A tyrosine juts from a helix of acetolactate synthase from Gammaproteobacteria, at the edge of a site made largely of beta strands. This protein is our target, and our binder is a nanobody. The structures and outcomes are all computed rather than measured, with binding predicted from how a model scores the interface.

Here is the target: MTQHTLTIQATSRPELLERVLRITRHRGFMVKQFSMAHSEDCQSVDIEVTVDSERPISALYHQLDKLWDVNGVTILEQQQKQQISA

And here is the starting nanobody: EVQLVESGGGVVQPGGSLRLSCAASGFTFSYVSMSWVRQAPGKGPEWVSWINDRGDKTFYADSVKGRFTISRDNSKNTLYLQMNSLRPEDTALYYCATDAGFLRRIYSSSQGTLVTVSS

Computed backbone of the complex, before any changes:
Amino acid sequence: MTQHTLTIQATSRPELLERVLRITRHRGFMVKQFSMAHSEDCQSVDIEVTVDSERPISALYHQLDKLWDVNGVTILEQQQKQQISA
Amino acid sequence: EVQLVESGGGVVQPGGSLRLSCAASGFTFSYVSMSWVRQAPGKGPEWVSWINDRGDKTFYADSVKGRFTISRDNSKNTLYLQMNSLRPEDTALYYCATDAGFLRRIYSSSQGTLVTVSS
């Protein structure tokens, strides 16, 4: 098992969270930590998810990156350092 | 180990242009969204621009829209910021950072390169 963290920036839609979690589980990745926040206008969502799997993280990355409402996916190698004002 | 090294700063007159570069190593650059952040003397950090992992979506702070262009070359592991029509208020330390999406979270950042815009 190898642990990875991804960030997902996407357009906010009712089914987005369910779809992200469904893809993650269906592809054999176990969620260890999850956080989500909407933008102030509630049109966008930013998701940070930490997963475990025997599968390469690139497989999950490519599945998420294909989603119409996903603007970008990032595979992280390190924990969050800081947050700056918008 | 993640490394981000920027270059291209300097002194320029108002109305001038500069191009900043940020060389990345120690991670797969094409899987990572990137930002430019600046910090003017005596002020806190200010997000400038963001580009997604693929390079096909960008966002800019209102103060730089139409003057600055973020871009990336994933084959060279390099992030760029083209700064045109520079103003004295653009004077700041500029650094590149991993992600800083609309939540403005920074996971890795460079040391910074000084841009001074003065007569």
């Amino acid at each position: 098992m190898t642990q990875h963290t991804l960030t997902i920036q996407a357009t906010s839609r009712p089914e987005l969270l369910e779809r992200v979690l469904r893809i993650t589980r269906h592809r054999g990745f176990m969620v260890k930590q999850f956080s989500m926040a909407h933008s102030e206008d509630c049109q966008s969502v930013d998701i940070e998810v930490t997963v475990d799997s025997e599968r390469p993280i690139s497989a999950l990355y490519h599945q998420l990156d294909k989603l119409w409402d996903v603007n970008g996916v990032t595979i992280l190698e390190q924990q969050q350092k800081q947050q700056i004002s918008a | 180990e993640v490394q981000l090294v920027e270059s291209g700063g300097g002194v320029v007159q108002p109305g001038g242009s500069l191009r900043l570069s940020c060389a990345a190593s120690g991670f797969t650059f094409s899987y990572v969204s990137m930002s430019w952040v600046r910090q003017a003397p005596g002020k806190g950090p200010e997000w400038v621009s963001w580009i997604n992992d693929r390079g096909d979506k960008t966002f800019y702070a209102d103060s730089v829209k139409g003057r600055f262009t973020i871009s990336r070359d994933n084959s060279k592991n390099t992030l760029y910021l083209q700064m045109n029509s520079l103003r004295p208020e653009d004077t700041a330390l500029y650094y590149c950072a991993t992600d800083a999406g609309f939540l403005r979270r920074i996971y890795s950042s460079s040391q910074g390169t000084l841009v001074t815009v003065s007569s």

We number residues sequentially along each chain, not by an antibody scheme. Each mutant is compared with the parent sequence, meaning the best design so far.

## Mutant 1: Y107Q

We begin with the binder's Tyr107, which rests against target Thr7, Glu48 and Leu76 and hydrogen-bonds to that glutamate. With glutamine there, predicted affinity is lower, so tyrosine stays. No reliable pose emerges, but an amide probably cannot replace the ring's broad packing surface.

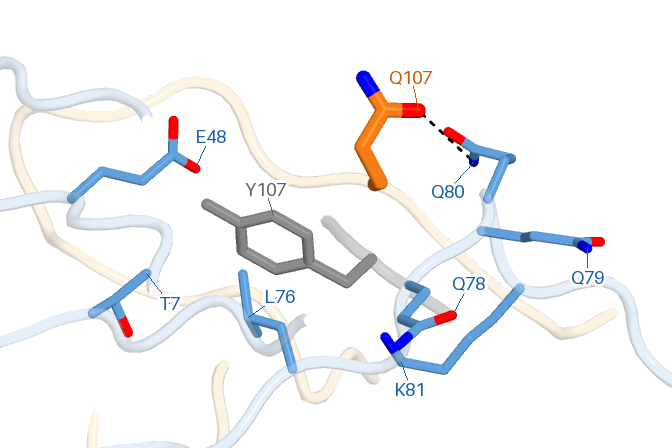
Y107Q near target Thr7, Glu48 and Leu76, with the old side chain gray, the new one orange and target residues blue. Only one of the repeated predictions is pictured each time, with dashes for its possible hydrogen bonds; only those that persist from model to model count as bonds in the text.

## Mutant 2: K57R

The binder's Lys57 lies against target Asn71 and hydrogen-bonds to it. Arginine ranks about the same and is not adopted. It makes the same contacts, suggesting that either long, positive side chain can serve.

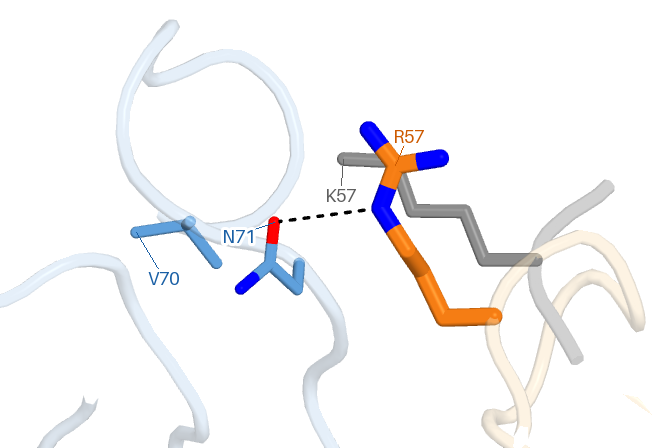
K57R beside target Val70 and Asn71.

## Mutant 3: R104Y

Binder Arg104 touches target Ile84 and Ser85, pairing backbone to backbone with the isoleucine. The tyrosine mutant is predicted to bind worse and is dropped. Its placement is uncertain, so we can only guess that a bulky ring fits this loop poorly.

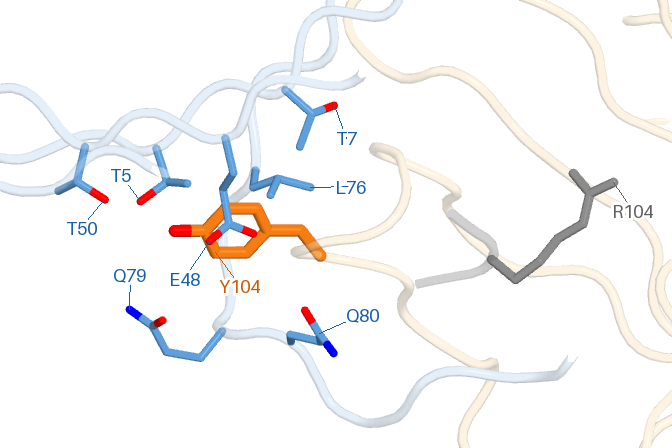
R104Y laid onto the parent's pose, near target Thr7, Glu48 and Leu76.

## Mutant 4: V32N, D53Q, S108R

Binder Val32 touches target Thr74, while Ser108 has no steady partner. Binder Asp53 hydrogen-bonds to target Tyr61 and the Val73 backbone, close to the target's Asp65. Together, these substitutions rank higher and give us a new parent sequence.

The pose shifts. Gln53 keeps both hydrogen bonds and adds one to target Asp65, plausibly turning repulsion into attraction. Asn32 bonds to target Gln80, Arg108 bonds to the backbone of target Gln79, and binder Phe27 settles against that same Gln80. This mutant alone cannot apportion the credit.

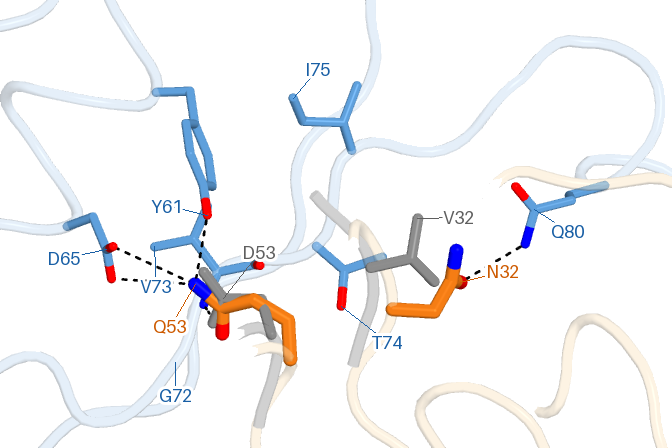
D53Q and V32N with target Tyr61, Asp65, Thr74 and Gln80.

## Mutant 5: G26S, D99I, L103D

In the binder, Gly26 grazes target Gln79, Asp99 hydrogen-bonds to target Thr7, and Leu103 leans on target Ala37 and Asp46. Predicted affinity is far lower, and the parent sequence stands. The nanobody moves, and none of the new residues holds a steady contact. Losing either the hydrogen bond or the leucine's packing could be responsible.

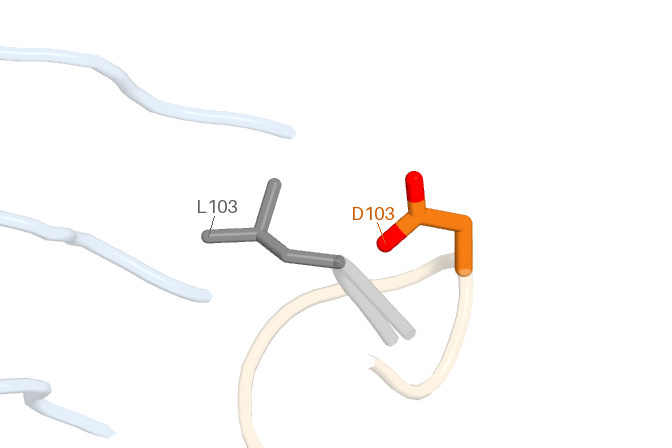
L103D, with the old binder laid onto the new pose and no target residue close enough to draw.

## Mutant 6: F27P, R54K, G101P

Binder Phe27 touches target Gln80, Arg54 forms a salt bridge with target Asp65, and Gly101 skims target Asp46. The ranking is essentially unchanged, so nothing carries forward. Lysine preserves the salt bridge and Pro27 loses contact, while binder Ala100 and Phe102 gain packing. Gains and losses may be cancelling.

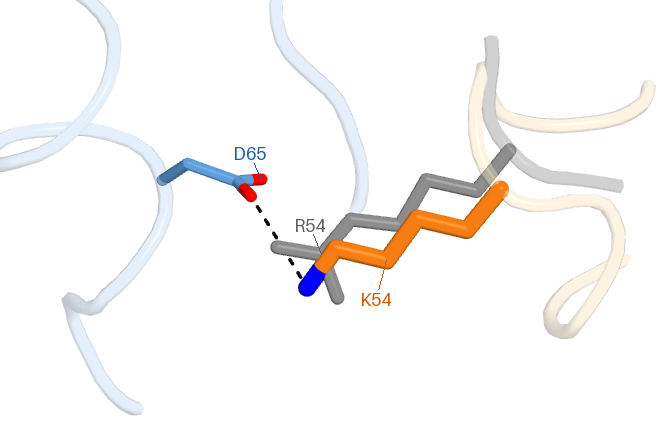
R54K beside target Asp65.

## Mutant 7: T98P, D99S, R105Y

Binder Thr98 brushes target Gln80, Asp99 bonds to target Thr7, and Arg105 makes a salt bridge with target Glu48. This mutant is far inferior by the score and is set aside. The new residues make only glancing contacts. The missing polar pairs are likely causes, though proline could also distort the loop.

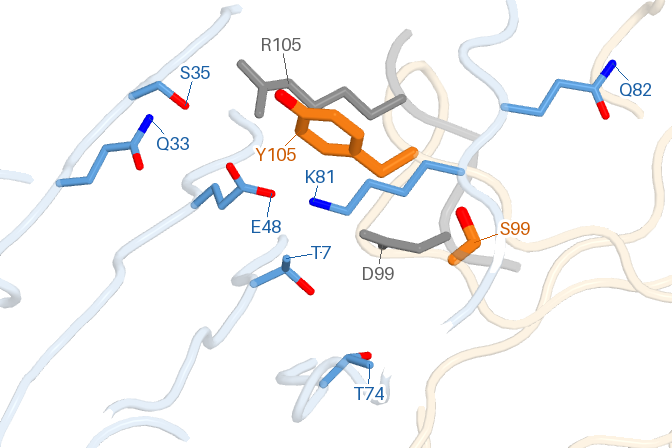
R105Y and D99S near target Thr7, Glu48 and Thr74.

## Mutant 8: Q53D

Now binder Gln53, which hydrogen-bonds to target Tyr61, Asp65 and the Val73 backbone, returns to aspartate. The mutant ranks far lower, and we keep glutamine. Aspartate retains the other bonds but loses the one to Asp65, again placing like charges together. That supports a real contribution from D53Q in mutant 4.

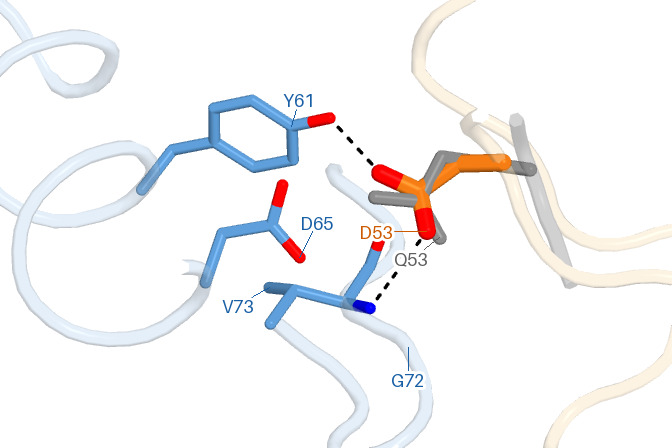
Q53D among target Tyr61, Asp65, Gly72 and Val73.

## Mutant 9: K57G, L103I

Binder Lys57 rests on target Asn71, and Leu103 on target Ala37 and Asp46. With both replaced, the nanobody is predicted to bind far worse, so neither substitution survives. There is no dependable pose to inspect. Glycine removes a side chain and isoleucine branches closer to the backbone, and either might spoil the packing.

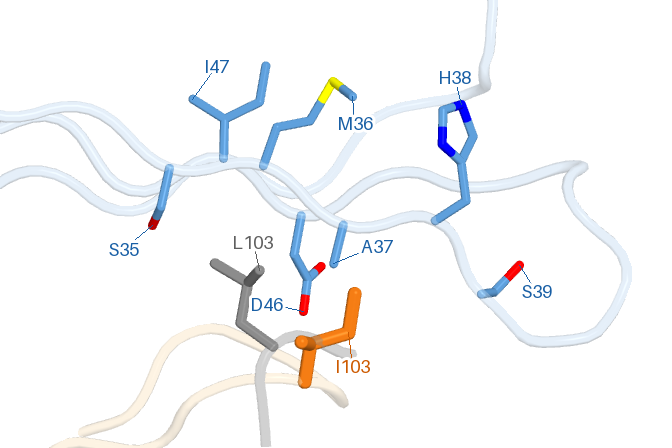
L103I near target Ser35, Ala37 and Asp46.

## Mutant 10: L103D

Here binder Leu103, lying against target Ala37 and Asp46, changes alone. Predicted affinity is far lower, and leucine remains. The mutant cannot be placed with confidence, but it probably suffers from trading hydrophobic packing for a negative charge near target Asp46 and Glu48.

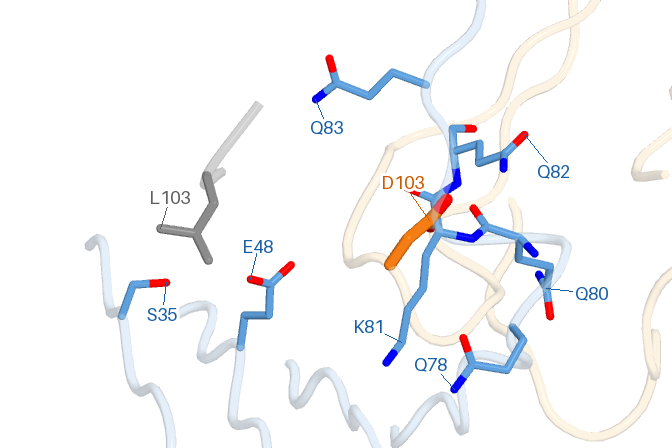
L103D laid onto the parent's pose, near target Ser35, Glu48 and Gln80.

## Mutant 11: F27H, D99T

We return to binder Phe27, against target Gln80, and Asp99, bonded to target Thr7. The pair of substitutions ranks far lower and is discarded. In a shifted pose, His27 has no lasting contact and Thr99 only just reaches target Thr74. Either loss could matter.

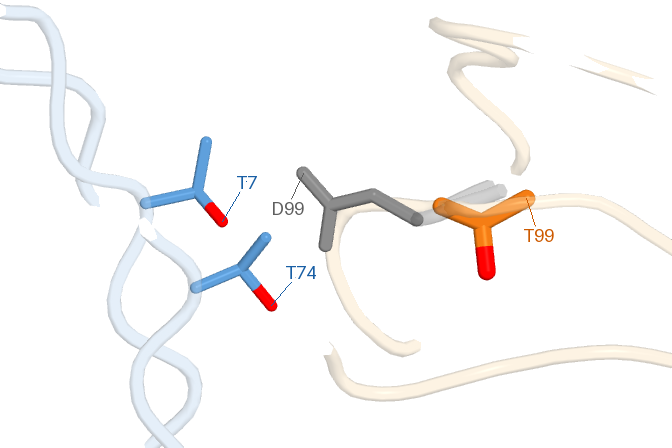
D99T with target Thr7 and Thr74.

## Mutant 12: F27N

What happens when only binder Phe27, the ring on target Gln80, is replaced? Asparagine is far inferior by the score, leaving the parent sequence in place. The ring's contact disappears, as does the bond from binder Asn32 to the same glutamine. Yet mutant 6 loses both and holds its rank, so these contacts are not a full explanation.

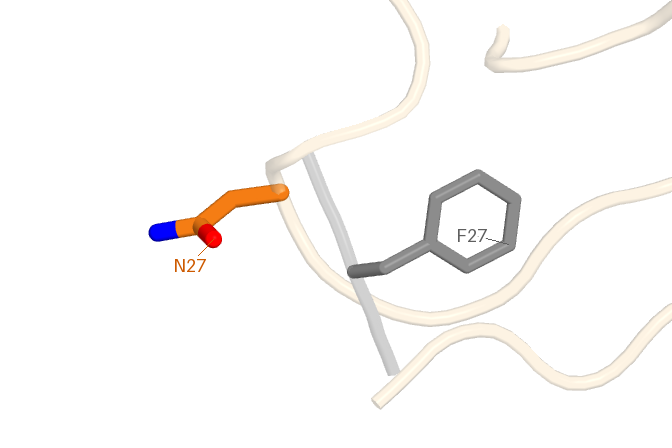
F27N, with the old binder laid onto the new pose and no target residue near enough to show.

## Mutant 13: K57R, R104G

Binder Lys57 touches target Asn71, while Arg104 has no steady contact in the current pose. Predicted affinity is higher, and this becomes the parent sequence.

Arg57 adds a hydrogen bond to target Asn71. Gly104 has no partner, but its neighbour Arg105 gains a salt bridge to target Asp46, perhaps because glycine lets the loop adjust. K57R alone is neutral in mutant 2, but that has a different parent, so the credit stays open.

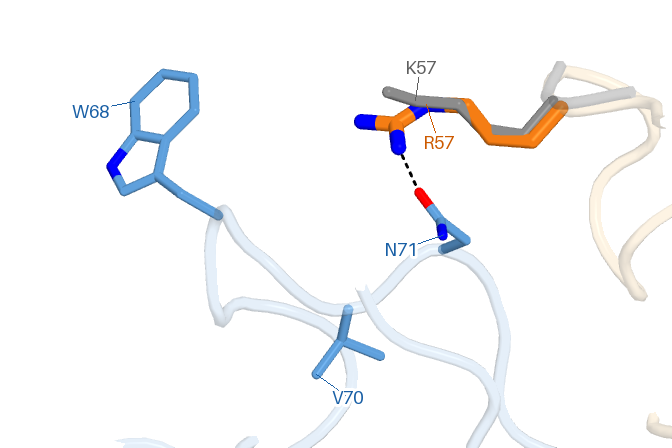
K57R near target Trp68, Val70 and Asn71.

## Mutant 14: T98V, G101A

Binder Thr98 and Gly101 lightly brush target Gln80 and Asp46, respectively. This mutant ranks lower and is not kept. Both positions remain marginal contacts, while binder Arg105 loses its bridge to target Asp46 and Gly26 its backbone bond to target Gln79. Packing grows elsewhere, so the contacts give no clear reason.

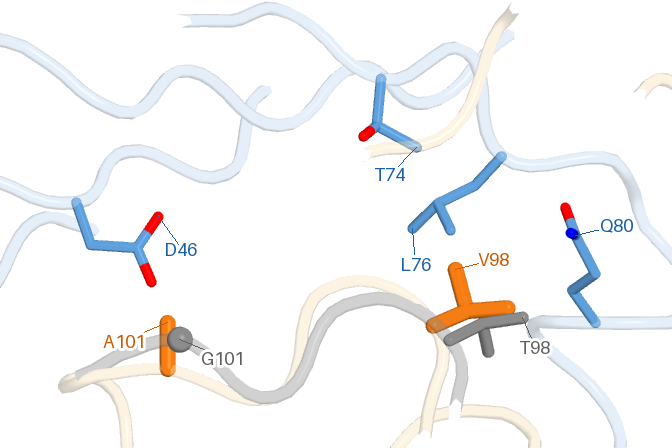
T98V and G101A with target Asp46, Thr74, Leu76 and Gln80.

## Mutant 15: N52T, R54K, D99T

Binder Asn52 bonds to the backbone of target Asn71, Arg54 pairs with target Asp65, and Asp99 bonds to target Thr7. The combination is predicted to bind far worse, and we leave it behind. No trustworthy pose results. Every mutant replacing Asp99 has fallen sharply, which makes that substitution a suspect, though never an isolated one.

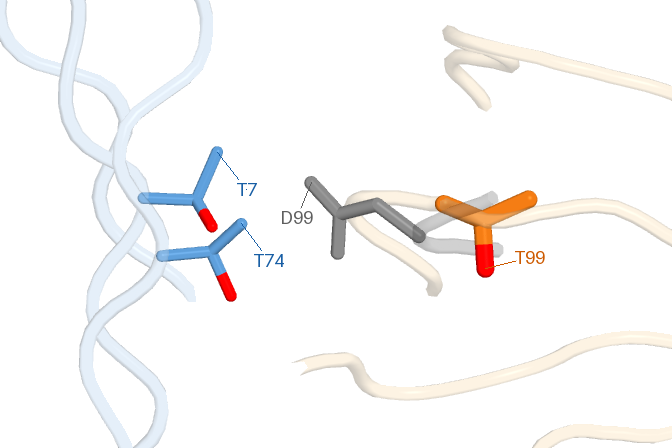
D99T beside target Thr7 and Thr74.

## Mutant 16: G101P

Binder Gly101, just within reach of target Asp46, now changes by itself. Proline is superior by the score and enters the parent sequence. It hardly touches the target, but binder Ala100 now meets target Asp46, and Phe102 adds target Ala37 and His38. Proline probably steadies a loop shape that packs well, outweighing lost bonds from binder Ser33 and Arg105.

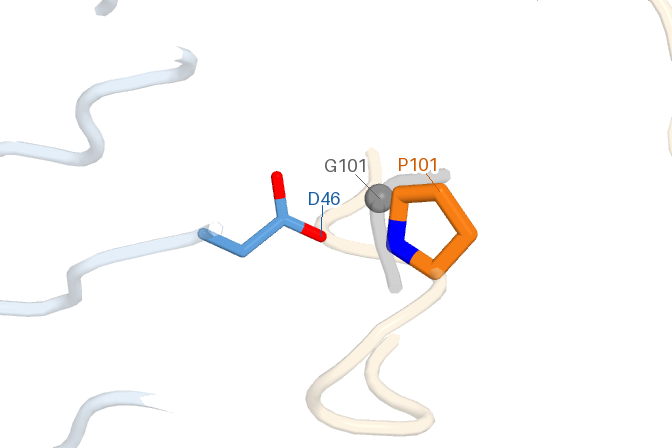
G101P beside target Asp46.

## Mutant 17: Q53D

In this parent sequence, binder Gln53 still bonds to target Tyr61, Asp65 and the Val73 backbone. With aspartate, predicted affinity is lower, so glutamine stays. The bond to target Asp65 again gives way to neighbouring negative charges, the likely penalty.

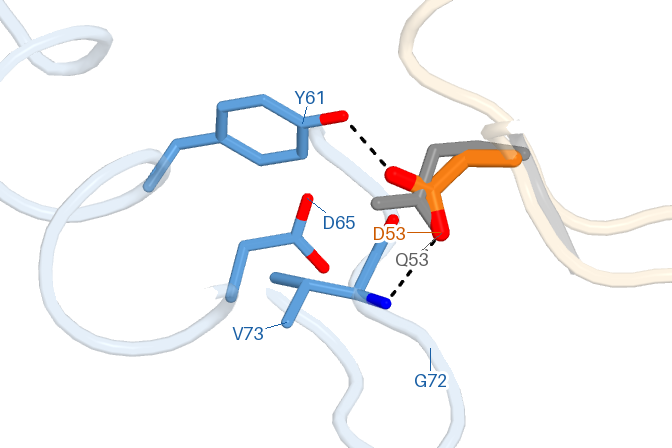
Q53D with target Tyr61, Asp65, Gly72 and Val73.

## Mutant 18: R105N

Binder Arg105 hydrogen-bonds to target Ser35 and forms a salt bridge with target Glu48. Asparagine ranks far lower and is rejected. The pose is unresolved, but a short, neutral side chain presumably lacks both the reach and the charge for that glutamate.

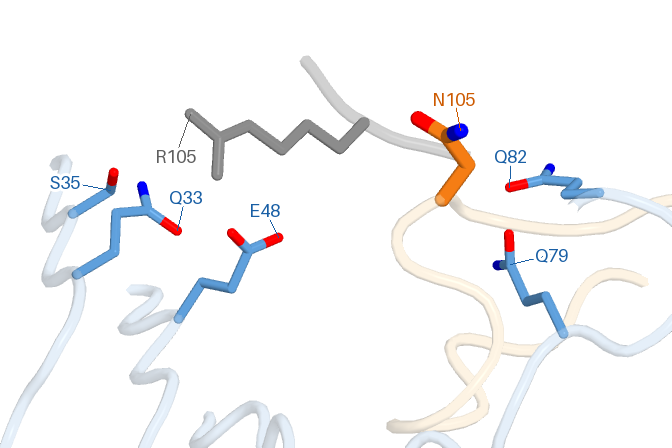
R105N laid onto the parent's pose, near target Gln33, Ser35 and Glu48.

## What the target asks of a binder

The best design is mutant 16, which carries V32N, D53Q, K57R, G101P, R104G and S108R. It ranks far higher than the start, and its interface is confidently predicted.

Here is its sequence: EVQLVESGGGVVQPGGSLRLSCAASGFTFSYNSMSWVRQAPGKGPEWVSWINQRGDRTFYADSVKGRFTISRDNSKNTLYLQMNSLRPEDTALYYCATDAPFLGRIYRSSQGTLVTVSS

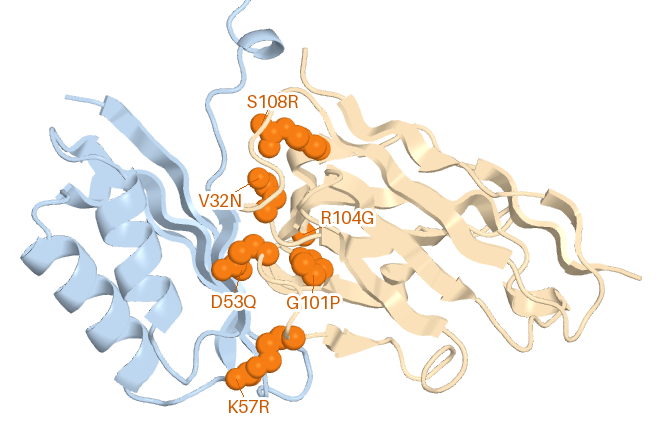
The final complex, with the target pale blue, the binder pale orange and side chains that differ from the start as orange spheres.

At the target's helix, the predictions favor a neutral hydrogen-bonding side chain at binder position 53, where glutamine links target Tyr61 and Asp65. Alongside it, binder Arg54 offers that aspartate a positive charge, Tyr31 pairs with the backbone of target Ile75, and Asn52 and Arg57 hold target Asn71.

Across the strands, they favor hydrophobic packing with a positive charge beside it. Binder Phe102 and Leu103 cover the region around target Ala37 and Asp46, while the long Arg105 and aromatic Tyr107 engage target Glu48. Proline at binder position 101 seems to help by shaping this loop.

The predictions also favor keeping binder Phe27 and, less certainly, Asp99. They argue against acidic side chains at binder positions 53 and 103, which face the target's own acids, against tyrosine at 104, and against smaller amides in place of Arg105 or Tyr107.